The surface covered by this antibody Fv ran from a short helix, along the loop that follows it, to a second helix near the C-terminus. It belonged to an excisionase family DNA binding domain-containing protein from Pseudomonadota. All structures were modeled, and the effects on binding are estimates that no experiment has tested.

Target sequence: MNQQHLQRGAQPPQSDLLTTEQAAAYLGVKPRSLEVWRCVGRYGLPYLKVGRLVRYRQSDLDAFLERNVRVDHAA

Starting Fv, numbered sequentially along each chain: VH: EVQLQQSGPELVKPGASVKMSCKASGYTFTFFTMHWVKQKPGQGLEWIGFINPANGNTKYNEKFKGKATLTSDKSSSTAYMELSSLTSKDSAVYYCARNSEIDDSIAYWGQGTTLTVSS VL: DVLMTQTPLSLPVSLGDQASISCRSSQSLLDDDDDDRLEWYLQKPGQSPKLLIYKASNRASGVPDRFSGSGSGTDFTLKISRVEAEDLGVYYCFQLQHSPLTFGGGTKLEIK

Structure prediction before any mutation:
């Protein structure tokens, strides 16, 4: 099976939910940074609670990156 | 330009609830968290909590859990705060405020909503 | 909760004086990028707070260069090199590194 969580050559049929560590790796930041961002409301990055677990939607991470590129061009 | 227009002053009786609003314009509402801050007359500032309008995520100061409820409506670009079981201690000016995109500072403030709780 | 202690509580000045306001936090405000998540605000009577300084030392847009912020970690200072009448009001420091977010108690800058 070549279905990978990391997106190469795979097309998962459901929402791509990433852990804090996976989301941090995807964004190129430290996992602790995401933990702080959630607690203080920094940068407006949405997350989900699944029981006690925190998850990030791939689509939310992509939208976050997209709007940060547009912010740079607007500035 | 970024603007946060808050609802008008409220005069209410103890034990009631009130829901105040903060209408946002001049930016994409779902891209930024909205903070709420309390200031009693002649006193300092207290952070109440925030809401992320993108999905409704909230975080509350423990002092305000059970007192304040934060919601938002994407279609009207409006954030709301409901305060329940009002007492005279809830009389204050309440601000909504938004982070700056570039430096994440809390740079944009509404004009404040004055709440008076009186018998 | 991070305690933010401002001194002095009241700072009487003459116009043209230098003013200096201290803010001390009970925990370090450094983030993982070594930025101090400390802000300074001015609130004039009947108005909303206005951001003056972010990340301890950066002036917000439109803030005159007579305002400067300094310090790191737990000790911070706001200086006004030449106080003008429009600078009078209550100054607050504010930390946004630790939840709950907390303000200092305020420093009232007023005419002698």
């Amino acid at each position: 099976m070549n279905q990978q969580h990391l997106q190469r050559g795979a097309q998962p049929p459901q929402s791509d939910l990433l852990t804090t560590e996976q989301a941090a790796a995807y964004l190129g930041v430290k996992p602790r940074s995401l933990e702080v961002w959630r607690c203080v409301g920094r940068y407006g990055l949405p997350y989900l609670k699944v029981g006690r677990l925190v998850r990030y939607r791939q689509s939310d991470l992509d939208a976050f990156l997209e709007r940060n590129v547009r912010v740079d061009h607007a500035a | 330009e970024v603007q946060l227009q808050q609802s008008g002053p409220e005069l209410v009786k103890p034990g009631a609830s009130v829901k105040m609003s903060c209408k946002a314009s001049g930016y994409t509402f779902t891209f930024f968290t909205m903070h709420w801050v309390k200031q009693k007359p002649g006193q300092g500032l207290e952070w109440i909590g925030f809401i992320n309008p993108a999905n409704g995520n909230t975080k509350y100061n423990e002092k305000f859990k059970g007192k304040a409820t934060l919601t938002s409506d994407k279609s009207s670009s409006t954030a709301y705060m409901e305060l329940s079981s009002l007492t005279s201690k809830d009389s204050a000016v309440y601000y909504c405020a938004r982070n700056s995109e570039i430096d994440d500072s809390i740079a944009y403030w509404g004009q404040g909503t004055t709440l008076t709780v009186s018998s | 909760d991070v305690l933010m202690t401002q001194t002095p509580l009241s700072l009487p000045v003459s116009l043209g004086d230098q003013a200096s306001i201290s803010c001390r936090s009970s925990q370090s405000l450094l983030d993982d990028d070594d930025d101090d998540r400390l802000e300074w605000y001015l609130q004039k009577p009947g108005q909303s707070p206005k951001l003056l300084i972010y990340k301890a030392s950066n002036r917000a847009s439109g803030v005159p260069d007579r305002f400067s912020g300094s310090g790191s970690g737990t000790d911070f200072t706001l200086k006004i090199s030449r106080v003008e009448a429009e600078d009078l009001g209550v100054y607050y420091c504010f930390q946004l590194q630790h939840s709950p977010l907390t303000f200092g108690g305020g420093t009232k800058l007023e005419i002698k």

In the starting model, the heavy chain lay along target Cys39 to Tyr47 and reached Arg67 and Val71. The light chain met target Lys30, Arg32 and Ser33 and gathered around Arg42. Each trial was compared with the baseline, the best design up to that point.

In trial 1, light Q97D reduced predicted binding. In CDR-L3, Gln97 had hydrogen-bonded to target Arg42. Aspartate formed a salt bridge instead, and light Asp31 added another, while heavy Glu101 lost its packing on target Val71. Extra charge pairing was not enough, perhaps because charged groups are costly to remove from water.

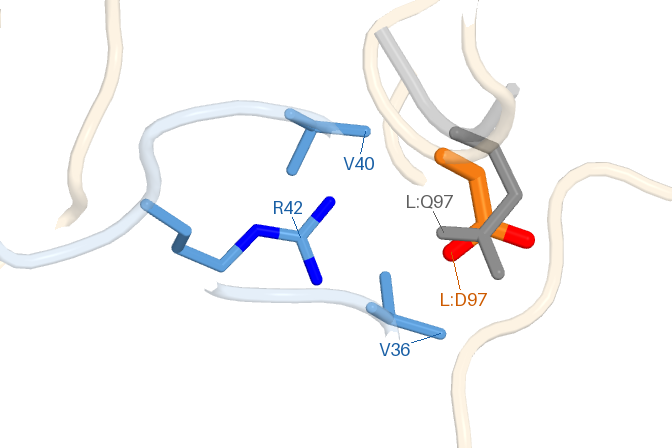
Light Q97D is shown near target Val36, Val40 and Arg42, with the old side chain gray, the new one orange and target residues blue. These views use one predicted model apiece and draw its polar contacts as dashes; only those that persist from model to model count as bonds in the text.

Heavy T33I/light R37K, in trial 2, gave a poorer predicted binder. Isoleucine in CDR-H1 packed against target Gly41 and Gly44 but lacked the hydroxyl with which threonine had bonded to the Gly41 backbone. Lysine in CDR-L1 stayed against target Arg42 but lost arginine's hydrogen bond to Tyr43. Heavy Asp104 and light Asp32 also lost hydrogen bonds, so weakened polar pairing was a plausible cause.

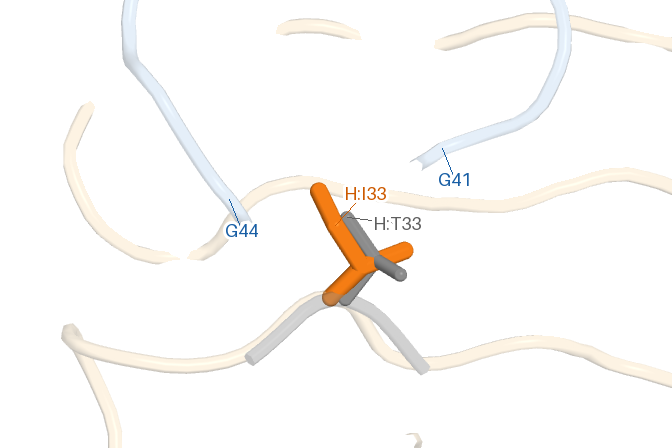
Heavy T33I is shown beside target Gly41 and Gly44.

With heavy E101D in trial 3, predicted binding was essentially unchanged. Glutamate in CDR-H3 had rested on target Val71, whereas the shorter aspartate only grazed Tyr43, Val71 and Asp72. That packing seemed to matter little.

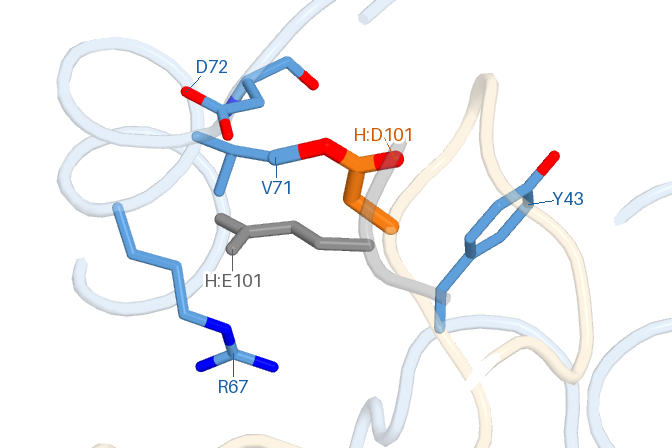
Heavy E101D is shown with target Tyr43, Arg67, Val71 and Asp72.

Trial 4, heavy F31W, also left predicted affinity about level. Like phenylalanine, tryptophan lay against target Arg67, and its backbone added a hydrogen bond there, while light Arg37 lost its bond to target Tyr43. The larger CDR-H1 ring brought no net benefit.

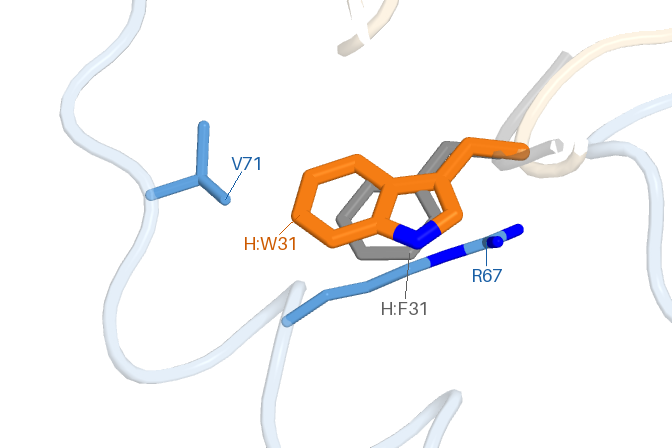
Heavy F31W is shown near target Arg67 and Val71.

In trial 5, heavy I102D/D103K improved predicted binding and became the baseline. Neither CDR-H3 position held a steady target contact before or after. Elsewhere, heavy Asn99 gained hydrogen bonds to the backbone of target Gly41 and Arg42, and heavy Asn52 packed against Gly44. Heavy Asp104 gave up its Arg42 salt bridge and Tyr43 backbone bond, and heavy Glu101 left Val71. The benefit was probably indirect, arising from how the loop settled.

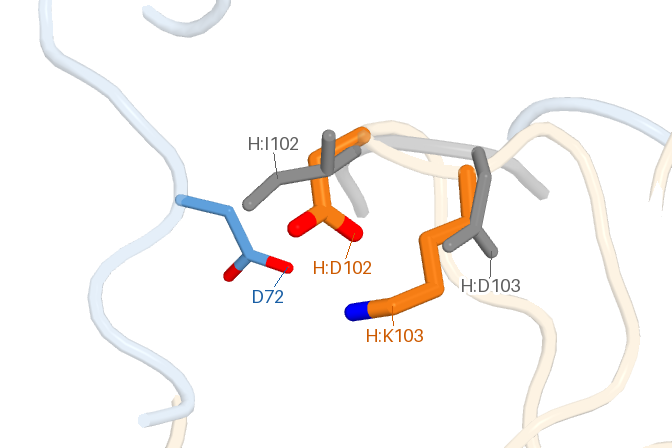
Heavy I102D/D103K is shown with target Asp72.

Predicted affinity fell sharply with heavy H35I/light R37Q in trial 6. His35 had lightly touched target Val40 and Gly41, and isoleucine made no lasting contact. Glutamine still lay against target Arg42 and removed a close pairing of positive charges, but light Ser99 lost a hydrogen bond to the Cys39 backbone. Any relief of repulsion appeared outweighed, although neither mutation could be blamed alone.

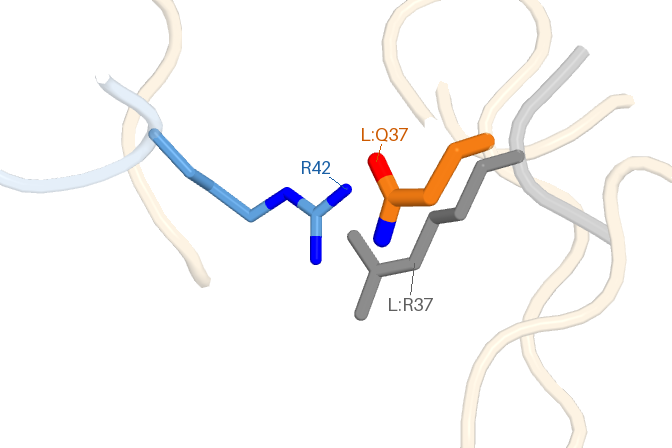
Light R37Q is shown beside target Arg42.

Heavy F31P/F32W, in trial 7, made no clear difference to predicted binding. Proline preserved the packing on target Arg67, suggesting that position 31 did not need an aromatic ring. Tryptophan lost the faint contact of Phe32 with target Gly44, and heavy Asn99 lost its bond to the Arg42 backbone.

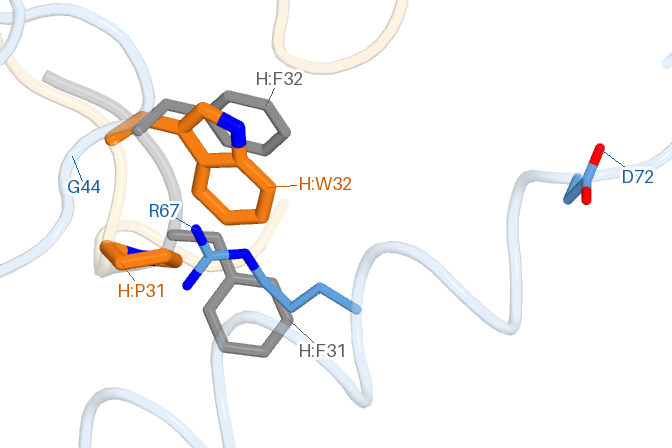
Heavy F31P/F32W is shown with target Gly44, Arg67 and Asp72.

Trial 8 introduced heavy K103T/D104G, a better predicted binder that replaced the baseline. Lys103 had made no steady contact, and threonine just brushed target Tyr43. Asp104 had packed against and hydrogen-bonded to Tyr43, whereas glycine only skimmed it and Arg42. Heavy Asn52 and Asn55 also lost packing. The contacts did not explain the gain, though smaller, neutral residues may have let CDR-H3 fit with less strain.

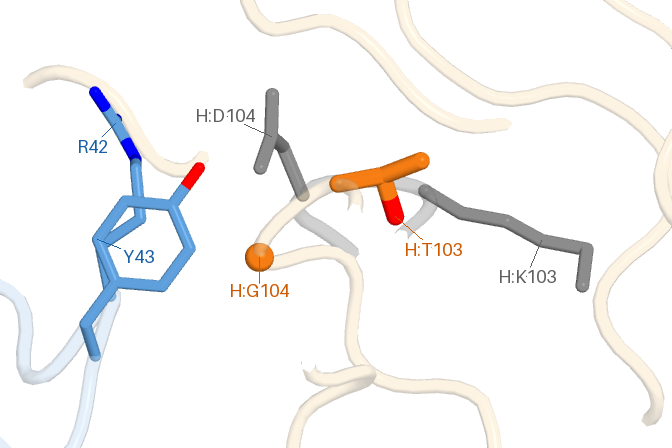
Heavy K103T/D104G is shown near target Arg42 and Tyr43.

For heavy N99R/light D31S in trial 9, predicted binding was far weaker. Asn99 had bonded to the backbone of target Arg42, which light Asp31 touched lightly. The variant could not be placed reliably on the target, leaving its contacts unknown. Adding a bulky cation and removing an acid beside Arg42 may have caused crowding and repulsion.

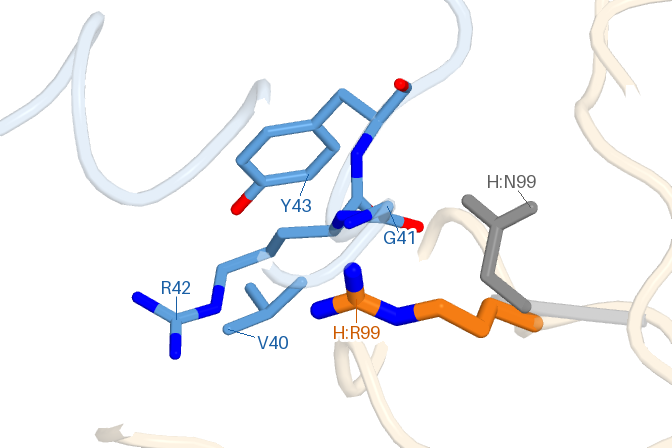
Heavy N99R, laid onto the earlier design's pose, is shown with target Val40, Gly41, Arg42 and Tyr43.

In trial 10, heavy E101Q left predicted binding much as it was. Glutamate had only marginal contact with target Tyr43, Asn68 and Val71, while glutamine packed against Arg67 and bonded to its backbone. As with aspartate, the position seemed tolerant of polar alternatives.

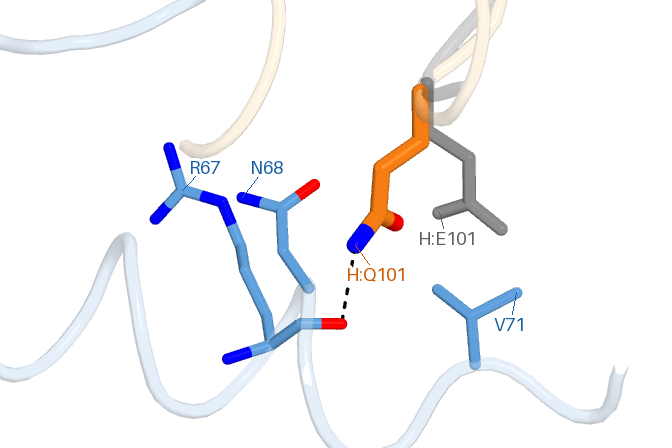
Heavy E101Q is shown near target Arg67, Asn68 and Val71.

Heavy N52D/N57S was predicted to weaken binding in trial 11. In CDR-H2, Asn52 had grazed target Gly44, Leu45 and Pro46, and aspartate kept only the latter two. Serine largely lost the packing of Asn57 on target Tyr47, and light Ser99 slipped off Cys39. Thinner coverage of the target loop may have been responsible.

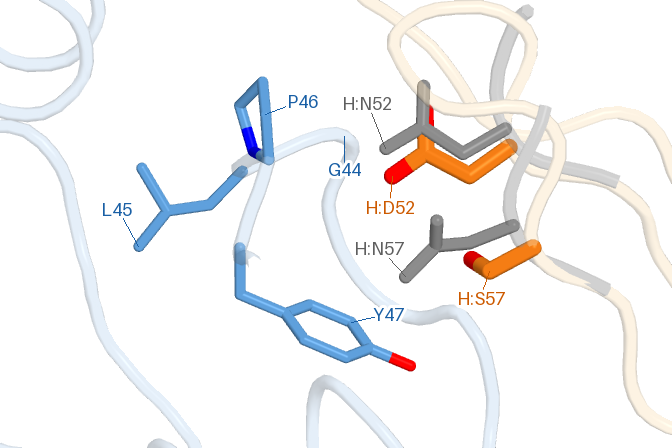
Heavy N52D/N57S is shown along target Gly44, Leu45, Pro46 and Tyr47.

Predicted affinity also fell in trial 12, with heavy F50T/N57Y. Tyrosine extended the contact from target Tyr47 to Leu48 and Lys49, bonding to the Lys49 backbone, and heavy Asn99 gained packing on Arg42. However, threonine scarcely reached Val40, where the CDR-H2 ring of Phe50 had covered target Cys39, Val40 and Gly41. Heavy His35 also lost a bond to the Gly41 backbone. Gains at the edge apparently could not repay losses at the center.

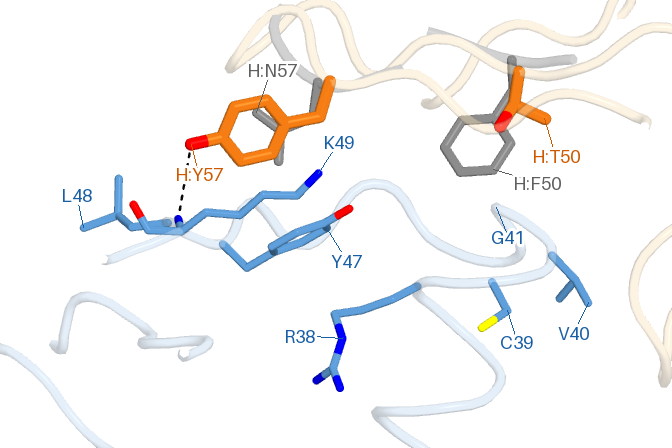
Heavy F50T/N57Y is shown with target Arg38 to Gly41 and Tyr47 to Lys49.

Trial 13, heavy F50L/light D31Y, gave a much poorer predicted binder. It removed the ring covering target Cys39 to Gly41 and put a bulky aromatic in place of the acid near Arg42. No dependable binding pose emerged, so the new contacts could not be read.

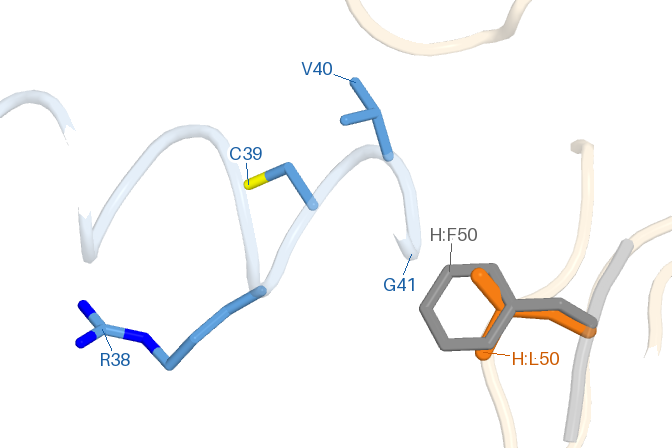
Heavy F50L, laid onto the earlier design's pose, is shown with target Arg38, Cys39, Val40 and Gly41.

In trial 14, heavy F50L/light S99R reduced predicted binding. Arginine in CDR-L3 packed against target Cys39 as serine had. Leucine retained only Val40 from phenylalanine's contacts, and heavy His35 lost both its packing and its bond at Gly41. A branched side chain seemed an incomplete substitute for the flat ring. The milder loss suggested that light D31Y had added to the damage in trial 13.

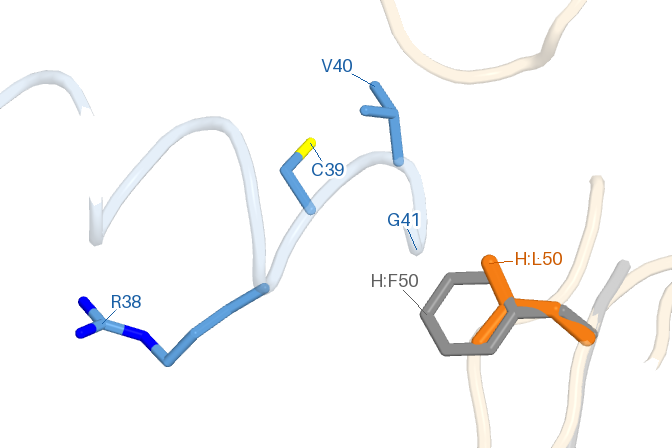
Heavy F50L is shown beside target Arg38, Cys39, Val40 and Gly41.

With heavy N55D in trial 15, predicted affinity rose, and the mutation was kept. Aspartate preserved asparagine's hydrogen bond to the target Tyr47 backbone and added packing on Pro46, while heavy Asn52 regained its packing on Gly44. A carboxylate is a good acceptor for a backbone NH and may have seated CDR-H2 more closely.

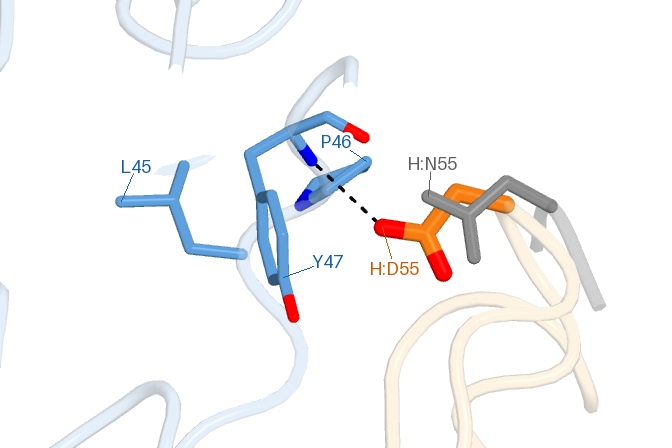
Heavy N55D is shown near target Leu45, Pro46 and Tyr47.

The best design overall carried heavy N55D/I102D/D103T/D104G with the original light chain. Its interface was modeled with confidence, and its predicted binding was far stronger than at the start.

Final Fv: VH: EVQLQQSGPELVKPGASVKMSCKASGYTFTFFTMHWVKQKPGQGLEWIGFINPADGNTKYNEKFKGKATLTSDKSSSTAYMELSSLTSKDSAVYYCARNSEDTGSIAYWGQGTTLTVSS VL: DVLMTQTPLSLPVSLGDQASISCRSSQSLLDDDDDDRLEWYLQKPGQSPKLLIYKASNRASGVPDRFSGSGSGTDFTLKISRVEAEDLGVYYCFQLQHSPLTFGGGTKLEIK

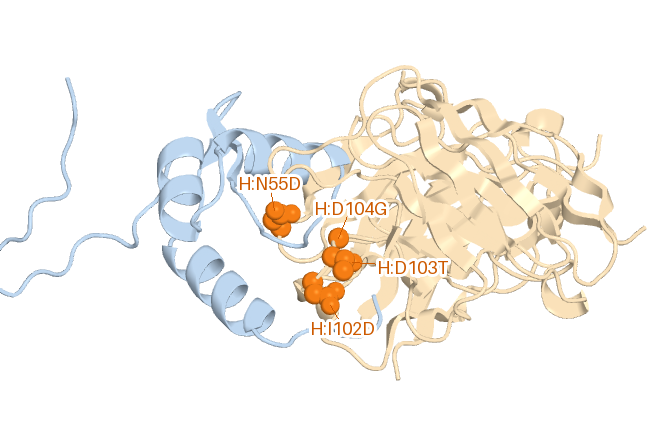
The final complex is shown with the target pale blue, the binder pale orange and side chains that differ from the start as orange spheres.

Overall, the predictions favored a binder that covered the target's Cys39 to Tyr47 stretch and satisfied its backbone. An aromatic ring at heavy 50 covered Cys39 to Gly41, assisted by light Ser99 and Leu101. Compact polar side chains supplied the backbone bonds: heavy Thr33 and His35 to Gly41, Asn99 to Arg42, Asn52 to Gly44, and Asp55 and Asn57 to Tyr47. Target Arg42 was better served by neutral light Gln97 than by aspartate, and light Asp32 paired with target Arg32 at the edge. Heavy 102 to 104 did best as Asp-Thr-Gly despite little direct contact, while heavy 31 and 101 tolerated change.

The predictions disfavored shrinking heavy Phe50, making heavy 33 or 35 hydrophobic, placing arginine at heavy 99, and replacing light Asp31 or Arg37. Those warnings all came from paired mutations, so the share belonging to each residue remained uncertain.